# Fitting an antibody to Darcynin 1

The starting design is an antibody Fv set against Darcynin 1, a protein from Pseudomonadota. Its heavy chain (HC) and light chain (LC) are each numbered sequentially, not by an antibody scheme. All structures and effects on binding here are computed predictions, not measurements.

Target: MTAAKPPVFTLFMLLRSQPAWLALSRAERGAYVAAEVSPILARWPQVGLRFYDAEAFSGRCTDLMVFETADLQAYAFLIDALRDTAFLGRPYFEVLEIIPALEDGYKACEAAA

Starting design: VH: EVQLVESGGGLVQPGGSLRLSCAASEFKLSEYNMSWVRQAPGKGLEWVSVILYFGVPSYADSVKGRFTISRDSSKNTLYLQMNSLRAEDTAVYYCARLNESPSLAYWGQGTLVTVSS VL: DIQMTQPPSPLFASVGDRVTITCRASQSILNYLAWYQQKPGKAPKLLIYKASTLQSGVPSRFSGSGSETEFTLTISSLQPDDFATYYCQQTFDGSTTFGQGTKVEIK

Computed backbone of the complex, before any changes:
């Protein structure tokens, strides 16, 4: 069945930066991301990403990674790969929660009824 | 209609440099993942580089450290800076826009790069 | 890197034939496979993505099947416009390699 496109999910990953990350210089952080994180992100380009600083606004989390994709299998592979790196494995960032969501999901539900 | 037009190809000596451009029309280049793919004369397709819409680049092992993919959103143009060129870099270079699955759904017509003494 | 293997070129066929082109991956790539058609002097054209999904505007005589390591592009009734070279591409990881191509030539 190829008639309908799969829904696009938005996945909000709430992060807390860890002392190991904070101890790195800005240059060291950039080099680490380029060497270890960026290749993983590029491996599954169907998974969109936006990164947000939240420290000024949230007492709960320091950062947000917001993923967008219709391909949750690719999302799962990407997360699995990140957990094998120091980014999430050491960790440099603790994952507090991942909140999956659909933009205006009630409108799609009304159309399907 | 989506259009991609490559330019900047030509004859260059080994060790030289060249910058390719890919002008995009009918879409905002900064909203899509973009790739360079090359094809040596009489040979198959070889992926060269991708830049994700949020700015993350990746490169084939054969070009890492020598080639740099970039873009200029104000000019809606994708670039490939090619340094330390070798004879084996001789190819037609295509720019392409990825779809969400991720496949190369739209291609330019290509620009020829010849690396020869 | 994931190696993608296609049968040797050329593959000879006549108009009206059912043509099957195979592609083998050196490891499982699930269904992350695309097929492209290329005619001499032209850019490649996407035919199939995710192993079996037909790209918009591509004639329905083209179909794709397979998963894991073995994939097939089928042309149900070959037309004159279908004499071309066909490439498979794995889209499973960032190395994103192509097969060497299979040229379909007139018998």
């Amino acid at each position: 069945m190829t008639a309908a496109k799969p829904p696009v999910f938005t996945l909000f990953m709430l992060l807390r930066s860890q002392p190991a990350w904070l101890a790195l210089s800005r240059a060291e952080r950039g080099a680490y991301v380029a060497a270890e994180v960026s290749p993983i992100l590029a491996r599954w380009p169907q998974v969109g990403l936006r990164f947000y600083d939240a420290e000024a606004f949230s007492g709960r989390c320091t950062d947000l990674m917001v993923f967008e994709t219709a391909d949750l299998q690719a999302y799962a592979f990407l997360i699995d790969a990140l957990r094998d790196t120091a980014f999430l494995g050491r960790p440099y960032f603790e994952v507090l929660e991942i909140i999956p969501a659909l933009e205006d999901g009630y409108k799609a539900c009304e159309a399907a009824a | 209609e989506v259009q991609l037009v490559e330019s900047g190809g030509g004859l260059v000596q080994p060790g030289g440099s060249l910058r390719l451009s890919c002008a995009a029309s009918e879409f905002k280049l900064s909203e899509y993942n973009m790739s360079w793919v090359r094809q040596a004369p009489g040979k198959g397709l070889e992926w060269v580089s991708v830049i994700l819409y949020f700015g993350v680049p990746s490169y084939a092992d054969s070009v890492k450290g020598r080639f740099t993919i970039s873009r200029d959103s104000s000019k809606n143009t994708l670039y490939l800076q090619m340094n330390s060129l070798r004879a084996e870099d001789t190819a037609v270079y295509y720019c392409a826009r990825l779809n969400e699955s991720p496949s190369l759904a739209y291609w330019g017509q290509g620009t020829l790069v010849t690396v020869s003494s | 890197d994931i190696q993608m293997t296609q049968p040797p070129s050329p593959l000879f066929a006549s108009v009206g034939d059912r043509v099957t082109i195979t592609c083998r991956a050196s490891q499982s790539i699930l269904n992350y496979l695309a097929w492209y058609q290329q005619k001499p002097g032209k850019a490649p054209k996407l035919l199939i993505y995710k192993a079996s999904t037909l790209q918009s505007g591509v004639p329905s005589r083209f179909s794709g099947s397979g998963s894991e390591t073995e994939f097939t592009l089928t042309i149900s009734s070959l037309q004159p416009d279908d004499f071309a070279t066909y490439y498979c591409q794995q889209t499973f990881d960032g190395s994103t390699t192509f097969g060497q191509g299979t040229k379909v030539e007139i018998k």

HC CDR-H2 lies along the target's helix at S38 to A42 and its strand at G48 and L49. HC N33, L98 and P102 gather around the target's P45 loop. LC Y32 hydrogen-bonds to target D71, while LC L30 and F92 rest against target F77. Each step modifies the working design, the best one so far.

## Step 1

Problem: What does HC P102A do in CDR-H3?

Solution: The calculation favors it, and it enters the working design. Alanine packs against target P45 and Q46 just as proline did, and LC T91 gains a backbone hydrogen bond to Q46. Removing the rigid ring may let the loops settle more comfortably.

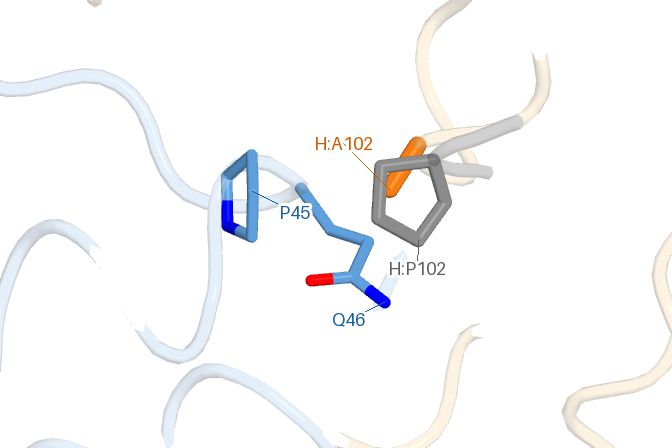
HC P102A beside target P45 and Q46, with the old side chain gray, the new one orange and target residues blue. Each close-up shows one of several predicted models, with close polar atoms joined by dashes; the text follows the consensus of the predictions, so the two can differ.

## Step 2

Problem: How does HC Y53V fare in CDR-H2?

Solution: It is predicted to weaken binding greatly and is dropped. Tyrosine lies against target G48 and R50 and hydrogen-bonds to the L49 backbone. With valine, the antibody has no reliable placement on the target. A short, branched side chain probably cannot cover this strand as the flat ring does.

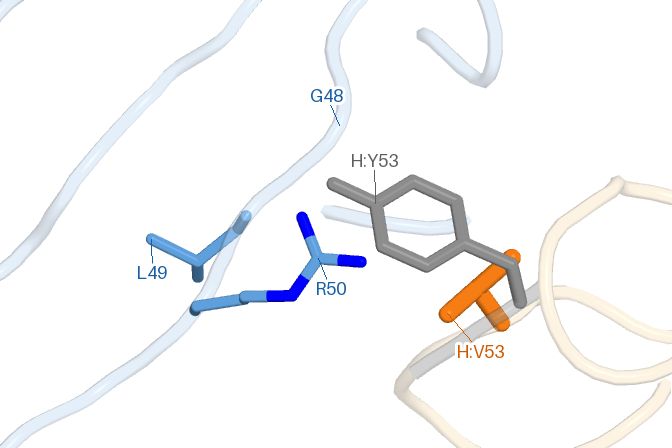
HC Y53V with target G48, L49 and R50.

## Step 3

Problem: What follows from HC L98I in CDR-H3?

Solution: The calculation disfavors it, so leucine stays. Leucine presses on target P45, whereas isoleucine makes no consistent contact. LC T91 also loses its bond to target Q46, though LC F92 gains one to W44. Since the two side chains are isomers, the position of the branch seems to matter.

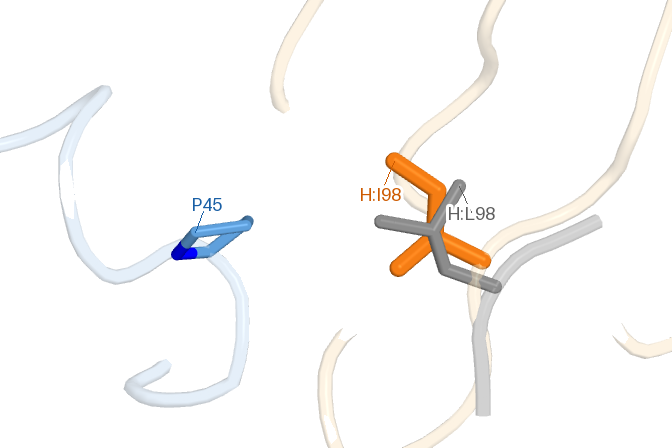
HC L98I with target P45.

## Step 4

Problem: What is the effect of LC F92L in CDR-L3?

Solution: It is predicted to be harmless but no improvement, and is not kept. In the working design, phenylalanine only grazes target R43, W44 and F77. Leucine hydrogen-bonds to W44 through its own backbone, which requires no particular side chain, so the ring appears dispensable.

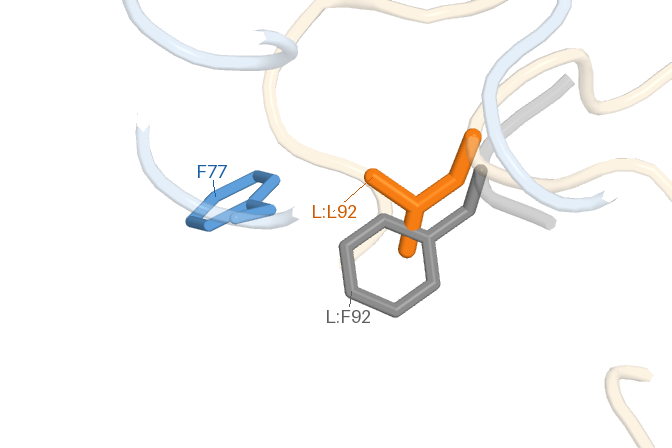
LC F92L with target F77.

## Step 5

Problem: How does HC F54A change things in CDR-H2?

Solution: It is predicted to be harmful and is set aside. Phenylalanine covers target L41, G48 and L49, while alanine merely brushes L49 and R50. New hydrogen bonds from HC Y53 to target E68 and LC F92 to target W44 apparently cannot replace that nonpolar packing.

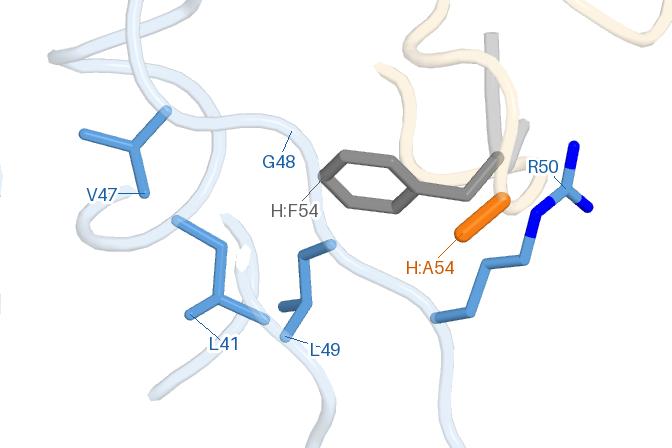
HC F54A with target L41, V47, G48, L49 and R50.

## Step 6

Problem: What happens with HC L52F, also in CDR-H2?

Solution: The calculation strongly disfavors it, and leucine remains. Leucine nestles against target L41, A42 and P45, where the helix runs into the loop. With phenylalanine, no dependable binding arrangement emerges, suggesting too little room for a rigid ring.

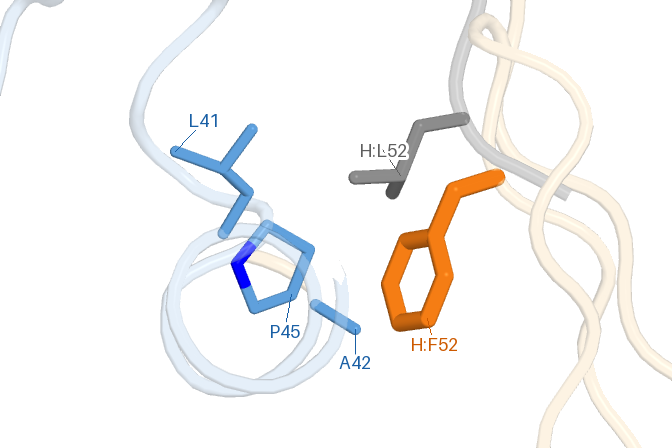
HC L52F with target L41, A42 and P45.

## Step 7

Problem: How does CDR-L3 respond to LC G94P?

Solution: Binding is predicted to weaken sharply, so glycine stays. Its backbone hydrogen-bonds to that of target R43. Proline packs on R43 instead, but has no amide hydrogen to donate and restricts the loop's shape, either of which could explain the result. LC F92 gains a backbone bond to R43, yet HC L52 loses target L41 and LC K50 loses its salt bridge to target D71.

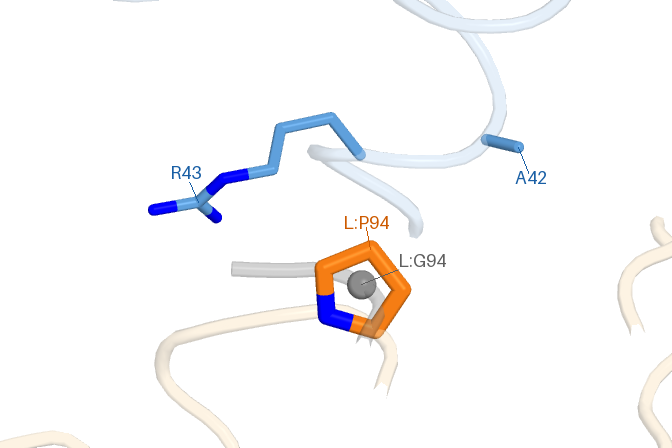
LC G94P with target A42 and R43.

## Step 8

Problem: What comes of LC Y32I+Y49W, in CDR-L1 and the framework respectively?

Solution: The pair is predicted to be very harmful and is discarded. LC Y32 hydrogen-bonds to target D71 and Q73 and packs on D71, while LC Y49 only skims target K5. The variant cannot be placed with confidence. Losing the Y32 hydroxyl and ring is a plausible cause, but this step cannot separate the substitutions.

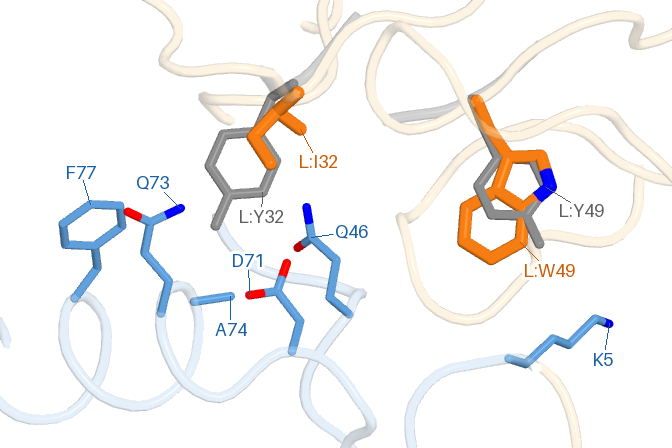
LC Y32I+Y49W overlaid on the working design's pose, with target K5, Q46, D71, Q73, A74 and F77.

## Step 9

Problem: What does HC F54Y bring to CDR-H2?

Solution: It is predicted to strengthen binding and is carried forward. Tyrosine keeps the packing on target L41, G48 and L49, although HC L52 no longer reaches L41. Together with the alanine result, this suggests the site suits an aromatic ring. The contacts do not show why the added hydroxyl helps.

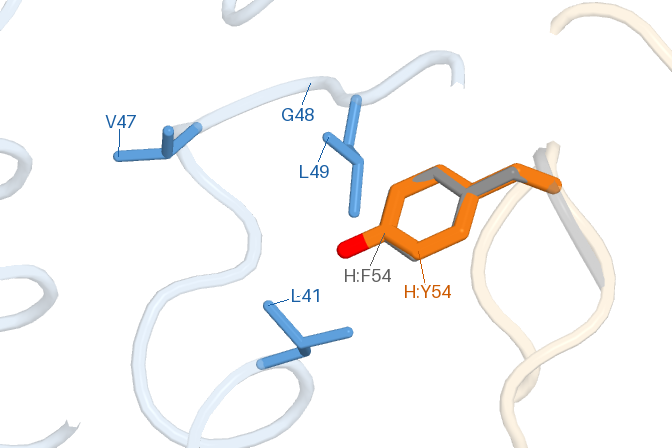
HC F54Y with target L41, V47, G48 and L49.

## Step 10

Problem: How does HC L29V+E100L, spanning CDR-H1 and CDR-H3, compare?

Solution: The calculation is about indifferent, and neither substitution is kept. HC position 29 has no lasting target contact with either residue. At HC position 100, glutamate grazes target Q46, and leucine grazes V8 and Q46. Both positions look peripheral, though opposing effects could cancel.

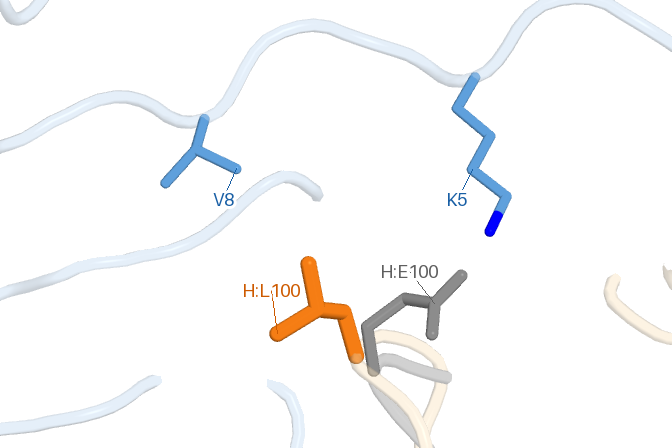
HC E100L with target K5 and V8.

## Step 11

Problem: What results from HC P57I + LC N31D, in CDR-H2 and CDR-L1?

Solution: The pair is predicted to be helpful, and both join the working design. Neither old residue has a steady target contact. HC I57 now lightly meets target A42, and LC D31 target Q73. Their neighbors change more: HC V56 gains packing on target L41 and A42, and LC Y32 a hydrogen bond to the target A74 backbone. The benefit may be indirect, and neither substitution can be credited alone.

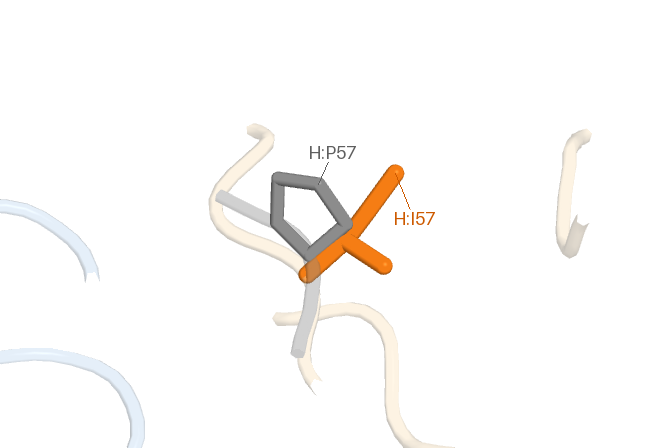
HC P57I, with no target residue near enough to draw.

## Step 12

Problem: What does LC L30F do in CDR-L1?

Solution: Predicted binding stays about level, so leucine is retained. Leucine packs on target F77, and phenylalanine on both F77 and Q73. LC F92 also gains F77 packing and a backbone bond to target W44. Either nonpolar side chain seems adequate, and the extra contacts bring no clear benefit.

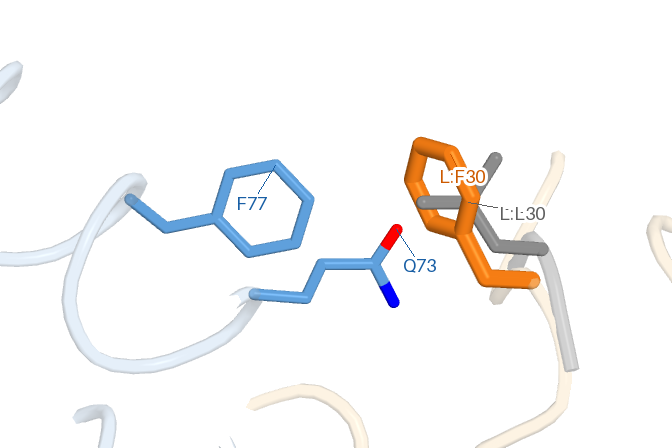
LC L30F with target Q73 and F77.

## Step 13

Problem: How does LC Y32A fare in CDR-L1?

Solution: It is disfavored by the calculation and not adopted. Tyrosine packs on target D71 and hydrogen-bonds to D71, Q73 and the A74 backbone, while alanine holds none of them. LC F92 and G94 gain contacts with target W44, F77 and R43, apparently too little to replace this polar anchor.

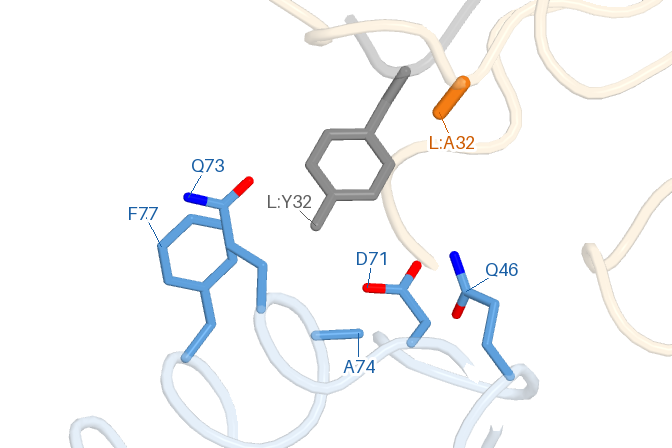
LC Y32A with target Q46, D71, Q73, A74 and F77.

## Step 14

Problem: What follows from HC K28T in CDR-H1?

Solution: It is predicted to be neutral, and lysine stays. Neither residue consistently touches the target, which probably explains why removing the charge matters little. LC G94 gains a backbone bond to target R43 without an evident benefit.

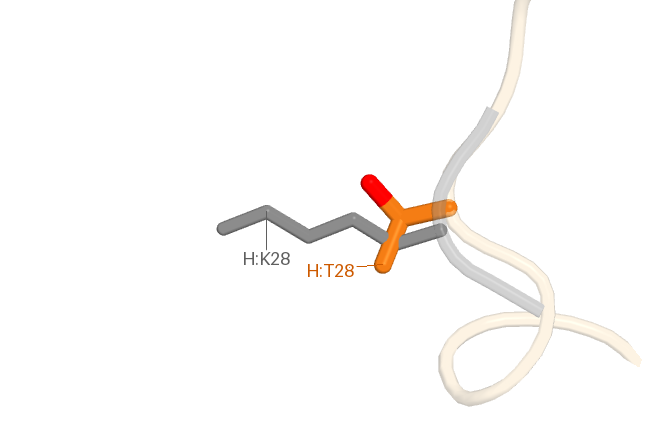
HC K28T, with no target residue within drawing range.

## Step 15

Problem: What is the effect of LC S56Y in CDR-L2?

Solution: The calculation sees little difference, so the working design stands. Neither serine nor tyrosine engages the target steadily, so the ring seems to have no partner. LC Y32 loses its bond to the target A74 backbone at no apparent cost.

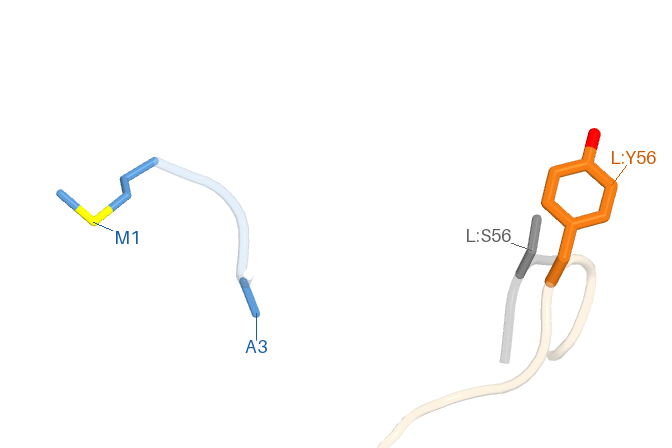
LC S56Y with target M1 and A3.

## Step 16

Problem: What happens with LC Y32V in CDR-L1?

Solution: It is predicted to weaken binding severely and is dropped. Valine only brushes target Q46, giving up tyrosine's contacts with D71, Q73 and A74. HC A102 also loses target Q46, though LC F92 gains its bond to W44. Like alanine, valine lacks the reach and hydroxyl this polar patch seems to need. The contacts do not clearly explain its larger penalty.

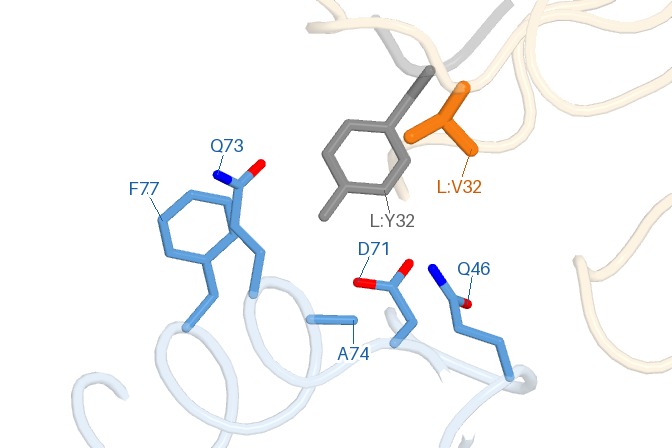
LC Y32V with target Q46, D71, Q73, A74 and F77.

## The resulting design

The best design carries HC F54Y+P57I+P102A and LC N31D. The calculation strongly favors it over the start and models its interface with confidence.

Final design: VH: EVQLVESGGGLVQPGGSLRLSCAASEFKLSEYNMSWVRQAPGKGLEWVSVILYYGVISYADSVKGRFTISRDSSKNTLYLQMNSLRAEDTAVYYCARLNESASLAYWGQGTLVTVSS VL: DIQMTQPPSPLFASVGDRVTITCRASQSILDYLAWYQQKPGKAPKLLIYKASTLQSGVPSRFSGSGSETEFTLTISSLQPDDFATYYCQQTFDGSTTFGQGTKVEIK

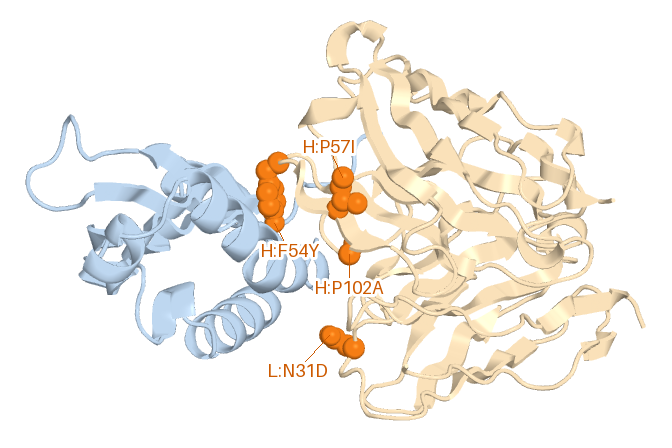
The final complex, with the target pale blue, the antibody pale orange and side chains that differ from the start as orange spheres.

## What this target wants

On the target's L41, G48 and L49 surface, the predictions favor aromatic rings, with tyrosine at both HC 53 and 54, and HC V56 lying along the helix. Around target P45 they favor nonpolar side chains of particular shapes: leucine at HC 52 and 98 and alanine at HC 102. HC N33 hydrogen-bonds to that loop's backbone.

At target D71 and Q73, they favor the ring and hydroxyl of LC Y32, with LC K50 supplying a salt bridge to D71. Target F77 accepts leucine or phenylalanine at LC 30. HC I57 and LC D31 are supported only as a pair.

The predictions argue against shrinking HC 53, HC 54 or LC 32, and against phenylalanine at HC 52, isoleucine at HC 98 or proline at LC 94. The substitutions tried at HC 28, 29 and 100 and LC 56 and 92 offer no clear predicted gain.